Mutations at the interface of a nanobody designed against human neudesin

Neudesin is a secreted human protein, and the target here is its cytochrome b5 heme-binding domain. The site addressed by the binder, a nanobody of 124 residues, combines hydrophobic side chains from the strands and helices of the domain with the adjoining loops.

The target sequence is: VRLFTEEELARYGGEEEDQPIYLAVKGVVFDVTSGKEFYGRGAPYNALTGKDSTRGVAKMSLDPADLTHDTTGLTAKELEALDEVF

The starting nanobody is: EVQLLESGGGEVQPGGSLRLSCAASGFTVSDYNMSWYRQAPGKQREWVSIILRSGSIQYAESVKGRFTISRDNAKNTLYLQMSSLRAEDTAVYYCARDKSPGFRFLSADLGPYWGQGTLVTVKP

In silico complex, binder last:
């Protein structure tokens, strides 16, 4: 198991063609490189990459305030949505 | 059966405006993340805008401030209001629905349903 600091993870946000693309949910890192059409540079979900995007995934939100691991105030329905990615 | 039918394309002068419509059937537009893409002649298809089922919206940098995505749940229709149009906006515009209502991280679980497209031509 490889552990990433926030700084390390930030390097894998799709800016470099020859780098993998990662995002984290609930501290688990996912390799989304095969989905670069959706997660790569200039793609709709790129904002979720290079960080722990737990809140954004749970809320179905790409708003900057939701691009964080913070789960404070999530509803039961939002928490259920979070579990669906695993 | 999922169907997406785009309309509203046409010829327009630079600086002009158009509103594209995407009538959906077989599903409710507010239950899925819905996108607009475009493909210029000889170019790869590129993402333009998305509205997530939550209502969260994002735009590609090239269209921010000029295009507005919206949906009308009563009419089950997705819209793209385009303004300040430029020659580089000339393309076939496609409405798209994500395959799943939730995020998916594997390529096999990705891939939108596409409409047939509507042509937008911005005259030189």
């Amino acid at each position: 198991v490889r552990l990433f600091t926030e700084e390390e993870l930030a390097r894998y946000g799709g800016e470099e063609e020859d780098q993998p693309i990662y995002l984290a949910v609930k501290g688990v890192v996912f390799d989304v490189t095969s989905g670069k059409e959706f997660y790569g540079r200039g793609a709709p979900y790129n904002a979720l990459t290079g960080k722990d995007s737990t809140r954004g995934v749970a809320k179905m939100s790409l708003d900057p305030a939701d691009l964080t691991h913070d789960t404070t105030g999530l509803t039961a329905k939002e928490l259920e949505a979070l579990d669906e990615v695993f | 059966e999922v169907q997406l039918l785009e309309s509203g394309g046409g010829e327009v002068q630079p600086g002009g405006s158009l509103r594209l419509s995407c009538a959906a059937s077989g599903f409710t537009v507010s239950d899925y993340n819905m996108s607009w893409y475009r493909q210029a002649p000889g170019k790869q298809r590129e993402w333009v805008s998305i509205i997530l089922r939550s209502g969260s919206i994002q735009y590609a940098e090239s269209v921010k401030g000029r295009f507005t995505i919206s949906r009308d749940n009563a009419k089950n229709t997705l819209y793209l209001q385009m303004s300040s149009l430029r020659a580089e906006d000339t393309a076939v515009y496609y409405c798209a629905r994500d395959k799943s209502p939730g995020f998916r991280f594997l390529s096999a679980d990705l891939g939108p349903y596409w409409g047939q497209g509507t042509l937008v031509t911005v005259k030189p």

Residues are numbered sequentially along each chain, without an antibody numbering scheme. In the starting design, CDR2 lies against target P44, Y45 and the loop from M60 to D63, while CDR3 reaches target F38, Y39 and a hydrophobic patch around L23, V25 and F30. All structures and effects on binding are computed rather than measured, and may be mistaken.

In the first step, as a result of L106->S in CDR3, predicted affinity toward the target is gained. The leucine only grazes target S34, and the serine makes no lasting contact, so the contacts do not explain the gain. A small polar residue may simply suit a position with so little to bury. The mutation is carried forward.

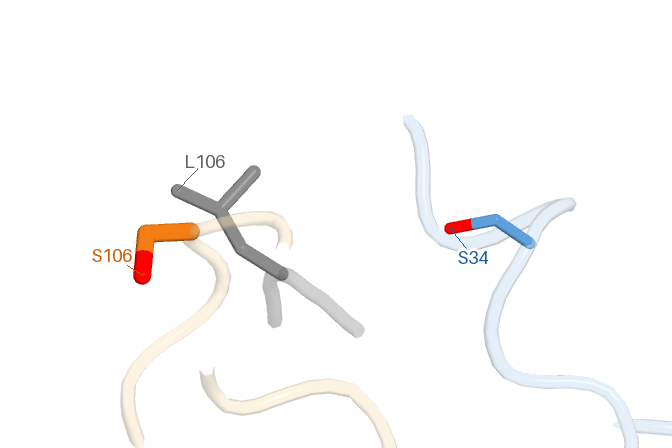
L106->S is shown beside target S34, with the old side chain in gray, the new one in orange and the target in blue. Here and below, any dashes link polar atoms that lie close in one sampled model; some don't hold up in repeat predictions, and the text doesn't count them.

Introduced into the best design so far, D98->S in CDR3 produces a predicted loss in binding. The aspartate rests against target F38 and Y45 and forms a hydrogen bond with the tyrosine, whereas the serine scarcely reaches either ring. Serine is probably too short to keep that bond, and new contacts elsewhere do not compensate. The binder keeps D98.

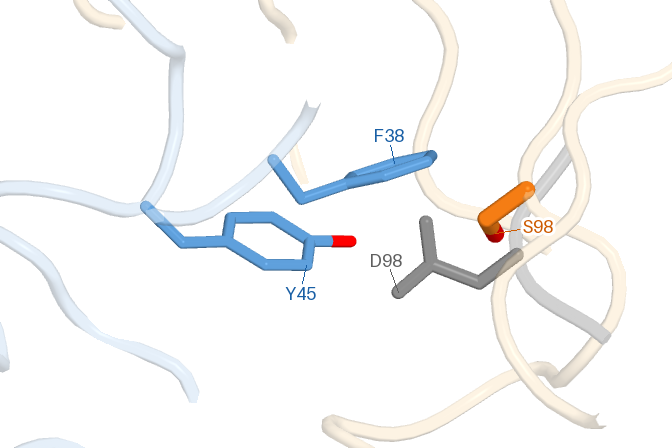
D98->S is shown with target F38 and Y45.

The computed affinity conferred by G102->R, also in CDR3, trails that of the best design so far. The glycine merely brushes target M60, while the arginine lies against target A81 and E84 and forms a salt bridge with the latter. These added contacts do not account for the loss, although a surface salt bridge may fail to repay the cost of ordering and desolvating a long side chain. The variant is set aside.

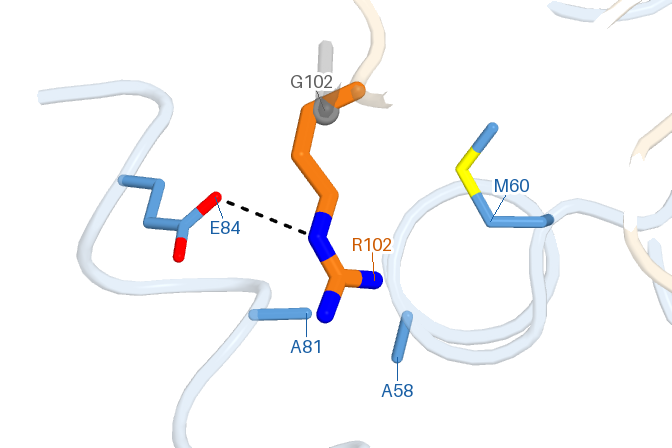
G102->R is shown with target A58, M60, A81 and E84.

The modelled interaction made by the R53->S + L110->I + P112->L variant gains strength over the best design so far. In CDR2, the serine gives up most of the arginine's contact with target M60. In CDR3, residue 110 moves from target V32 and Y39 to F38, which the leucine at 112 also touches, as the proline did. Aliphatic side chains gathered around this aromatic ring plausibly help, but no single mutation can be credited. All three are kept.

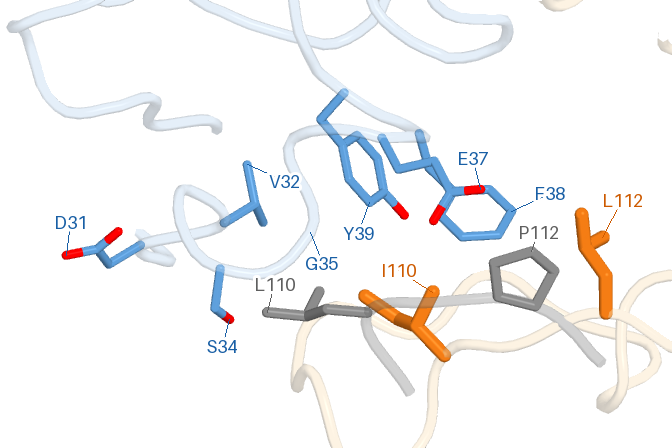
L110->I and P112->L are shown with nearby target residues, including V32, F38 and Y39.

With G102->R + R104->K + A108->E, all in CDR3, predicted binding goes up slightly. The arginine at 102 again meets target A81 and pairs with E84, but it now also lies along target M60 and donates a hydrogen bond to the backbone of V57. The lysine at 104 preserves a bond to target Y39 that comes from the binder's backbone, and neither residue at 108 has a stable partner on the target. The three mutations are carried forward together.

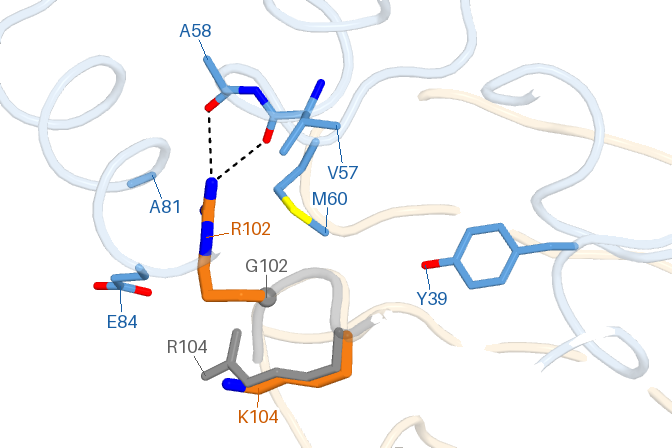
G102->R and R104->K are shown with target Y39, V57, A58, M60, A81 and E84.

L52->D + K104->F + F105->I is expected to make the nanobody a far looser binder than the best design so far. In CDR2, the aspartate bonds to the backbone of target L62 but abandons the leucine's nonpolar contacts with M60 and L62. Residue 104 trades its backbone bond for ring contacts with target V32, S34, G35 and Y39. The isoleucine at 105 stays in the hydrophobic patch and reaches target V57, but loses V25, V32 and Y39. The whole binder shifts, and its S54 parts from target M60. A charge beside a nonpolar surface is one possible cause among several, and none of the mutations is kept.

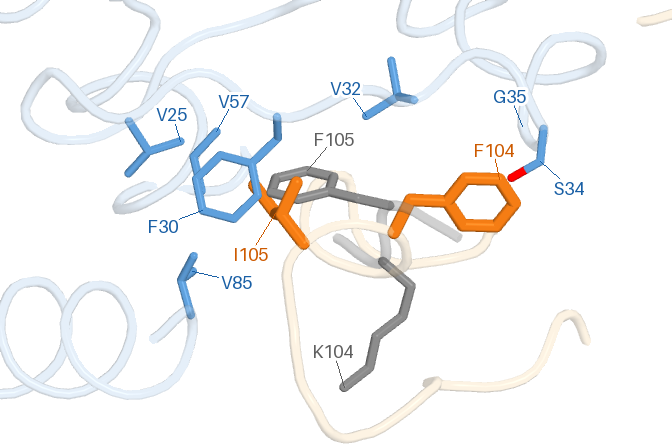
F105->I and K104->F are shown among target V25, F30, V32, S34, G35, V57 and V85.

As a result of the reversion R102->G, predicted affinity is lost. Glycine retains only a faint contact with target M60, without the salt bridge to E84 or the bond to the V57 backbone. This step isolates the arginine, which helps here although it was unfavorable in the earlier background. Its value therefore seems to depend on the surrounding mutations, perhaps because they let it reach target V57 and M60. The binder keeps R102.

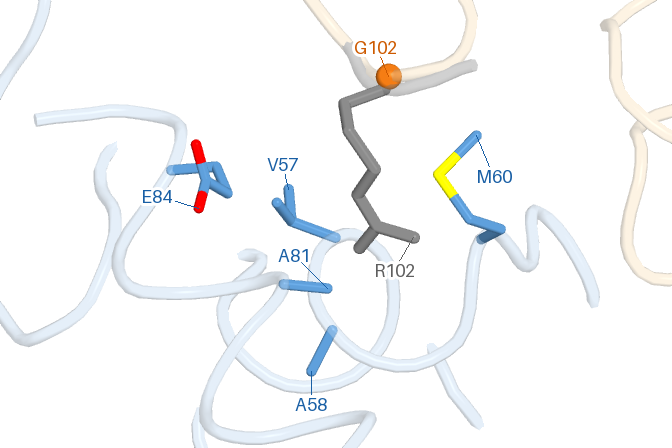
R102->G is shown with target V57, A58, M60, A81 and E84.

Introduced into the best design so far, I110->V produces no net change in predicted binding. Both side chains are branched and nonpolar, and both sit against target F38, so the extra carbon of isoleucine appears to add little. The isoleucine stays.

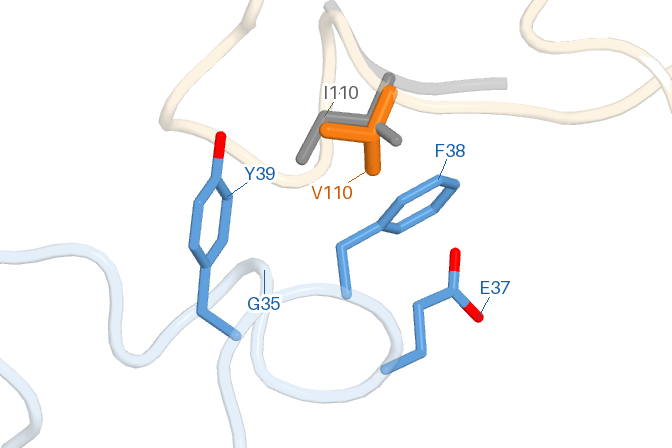
I110->V is shown with target G35, E37, F38 and Y39.

The computed affinity conferred by N33->Y + S56->K + F103->V falls far below that of the best design so far. Beforehand, N33 in CDR1 bonds to target Y45, S56 in CDR2 bonds to target L62 and D63, and F103 in CDR3 nestles among target Y45, L48, V57 and M60. The variant cannot be placed reliably on the target, so its contacts are unknown. Enlarging two small polar residues while shrinking an aromatic one may disturb all three loops at once. The variant is discarded.

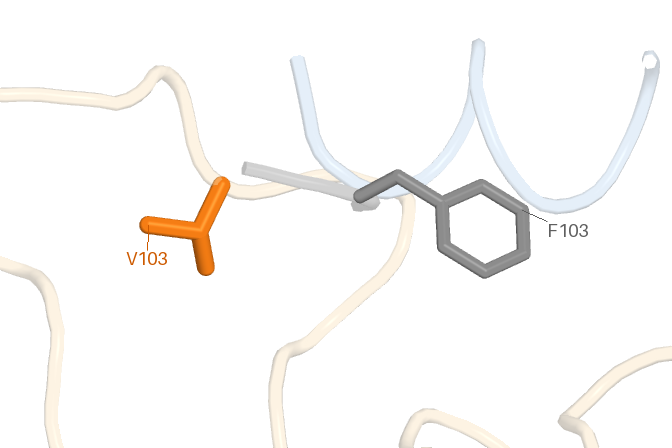
F103->V is shown with the previous binder superimposed on the new pose, where no target residue is near enough to be drawn.

The modelled interaction made by the N33->L + K104->W + F105->M variant loses much strength against the best design so far. The leucine touches target Y45 and M60 but cannot form the asparagine's hydrogen bond. The tryptophan keeps the backbone bond to target Y39 and extends onto L48, V57 and M60, the surface that binder F103 covers in the parent design. The methionine loses target V32 and Y39, and the binder settles in a different position. The missing bond or crowding by the tryptophan could be responsible, and the set is not retained.

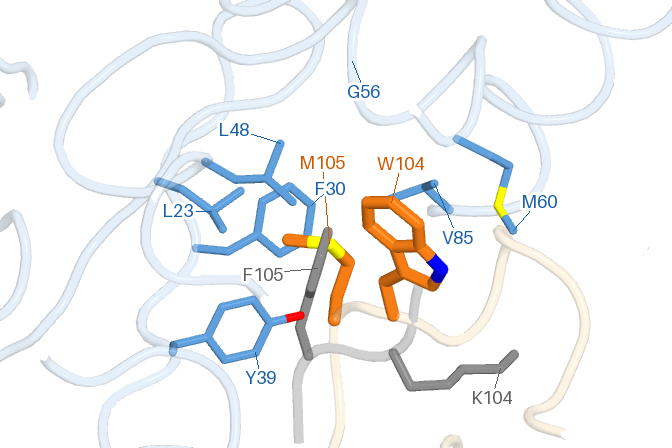
F105->M and K104->W are shown with target L23, F30, Y39, L48, G56, M60 and V85.

With Q58->N + D98->E + P101->S, predicted binding goes down slightly. The shorter amide at 58 in CDR2 leaves target L62 and bonds to the backbone of P44 instead. The glutamate at 98 maintains the bond to target Y45, and residue 101 only skims target M60 in either form. Binder L52 and S54 also lose their close fit against that methionine, so a small rearrangement of CDR2 may underlie the decline. These mutations are dropped.

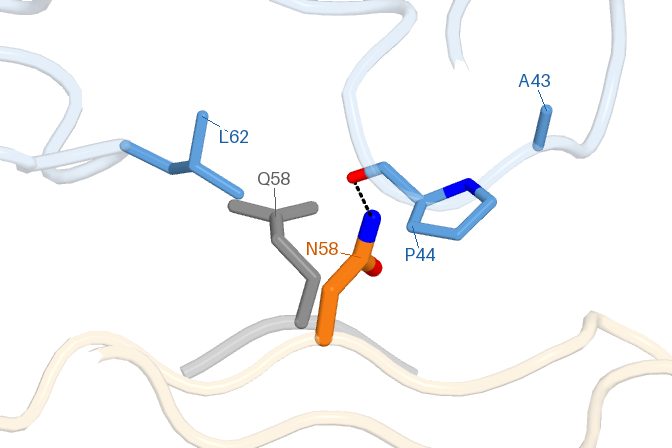
Q58->N is shown with target A43, P44 and L62.

S56->Y + R102->F + S107->N is predicted to give a looser binder than the best design so far. The tyrosine covers target L62 and D63 without the serine's hydrogen bonds, and binder Q58 loses its hold on L62. The phenylalanine reaches target A81 and E84 but offers neither the salt bridge nor the bond to V57. Residue 107 in CDR3 still touches target S34, though its backbone bond is gone. The shared loss of polar pairing is a likely explanation, and the variant is set aside.

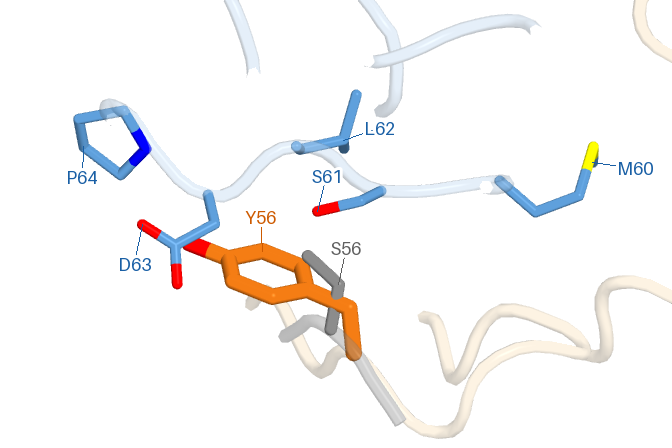
S56->Y is shown with the target segment from M60 to P64.

As a result of R102->G + S106->L + L112->A, computed affinity toward the target is lost. The glycine gives up the arginine's contacts with target V57, M60, A81 and E84. Residue 106 exchanges a marginal contact with target S34 for one with F30, and the alanine still meets target F38. The first two mutations each undo a substitution favored in a single comparison, so the alanine's share cannot be judged. None is carried forward.

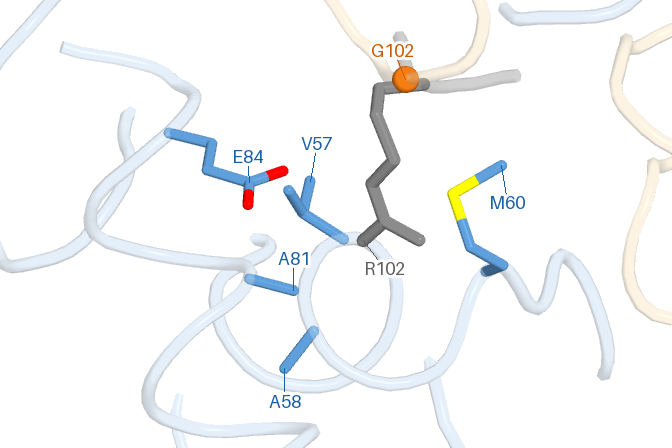
R102->G is shown in this variant with target V57, A58, M60, A81 and E84.

Introduced alone into the best design so far, F105->M leaves predicted binding about the same. The methionine loses target V25 and Y39 but holds L23, F30, V32 and V85, which suggests that a flexible hydrophobic chain can stand in for the ring. The large loss with N33->L + K104->W + F105->M therefore probably arises from the other two mutations or from the combination. The binder keeps F105.

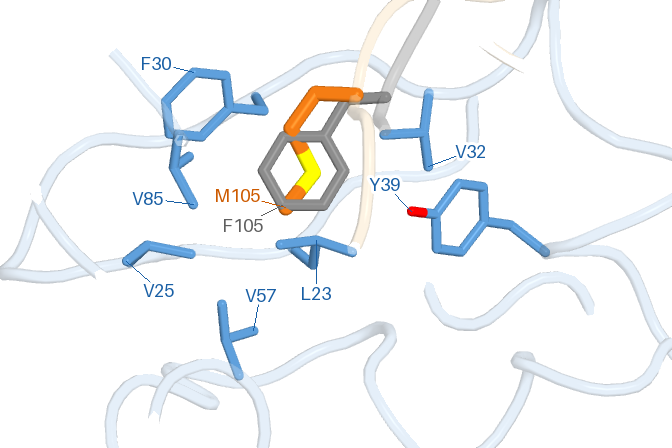
F105->M is shown among target L23, V25, F30, V32, Y39, V57 and V85.

The expected affinity conferred by I50->L in CDR2 roughly equals that of the best design so far. Either isomer lies against the rings of target P44 and Y45, although binder L52 slips away from target S61 in the variant. Nonpolar bulk seems to matter more here than the position of the branch, and the isoleucine remains.

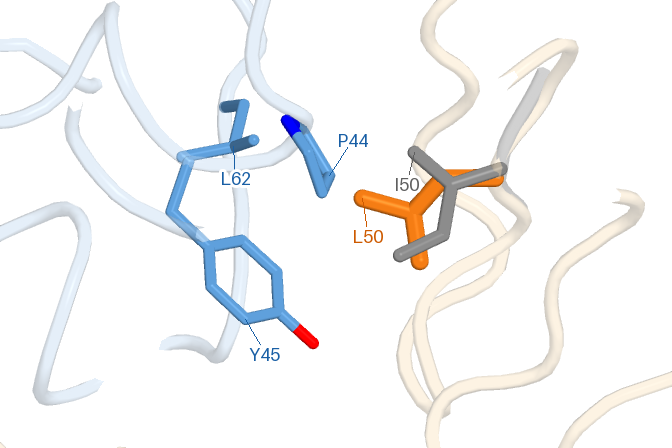
I50->L is shown with target P44, Y45 and L62.

The modelled interaction made by the L112->M variant loses strength against the best design so far. Both residues contact target F38, so the local contacts do not explain the difference. Elsewhere the backbone of binder S107 loses its bond to target S34, which may indicate that methionine seats CDR3 less well. The leucine is retained.

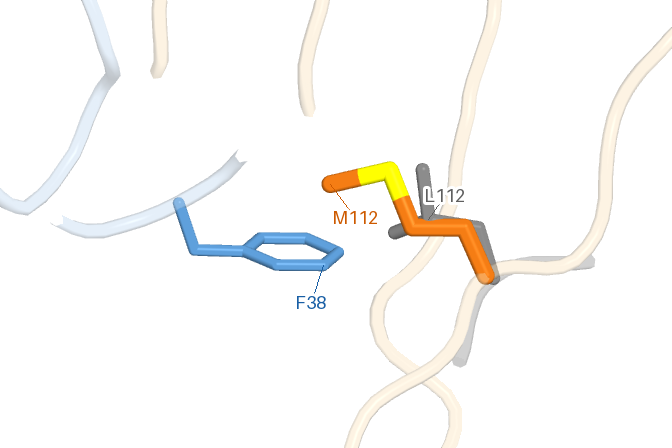
L112->M is shown with target F38.

The best design overall is thus the one from the fifth step, which is predicted to bind far better than the start. It carries R53->S + G102->R + R104->K + L106->S + A108->E + L110->I + P112->L.

Its sequence is: EVQLLESGGGEVQPGGSLRLSCAASGFTVSDYNMSWYRQAPGKQREWVSIILSSGSIQYAESVKGRFTISRDNAKNTLYLQMSSLRAEDTAVYYCARDKSPRFKFSSEDIGLYWGQGTLVTVKP

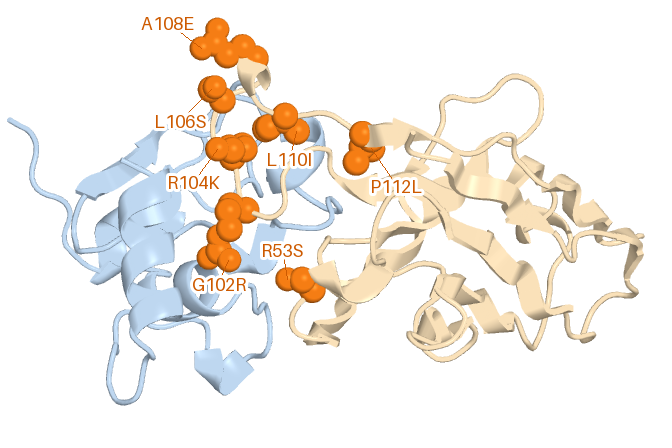
The final complex is shown with the target in pale blue, the binder in pale orange and the side chains that differ from the start as orange spheres.

Against this target, the predictions favor a hydrophobic center supplied by CDR3. Binder F103 covers the surface around target L48, V57 and M60, though it is never varied alone, and phenylalanine or methionine at 105 fills the patch around target L23 and F30. Target F38 is served by isoleucine or valine at binder position 110, and by leucine in preference to methionine at 112. In CDR2, isoleucine or leucine at 50 suits target P44 and Y45.

Around this center, the predictions favor polar side chains that reach their partners. The clearest cases are binder D98, bonded to target Y45, and binder R102, in a background where it meets target V57 and M60 as well as E84. Serine is preferred to leucine at the peripheral binder position 106. Combined mutations give weaker support for keeping binder N33, L52, S56 and Q58, and for avoiding a charge at 52 or bulky replacements at 33, 56 and 104. In general, the predictions disfavor giving up the hydrogen bonds to target Y45 and the M60 to D63 loop, even when the replacement adds nonpolar contact.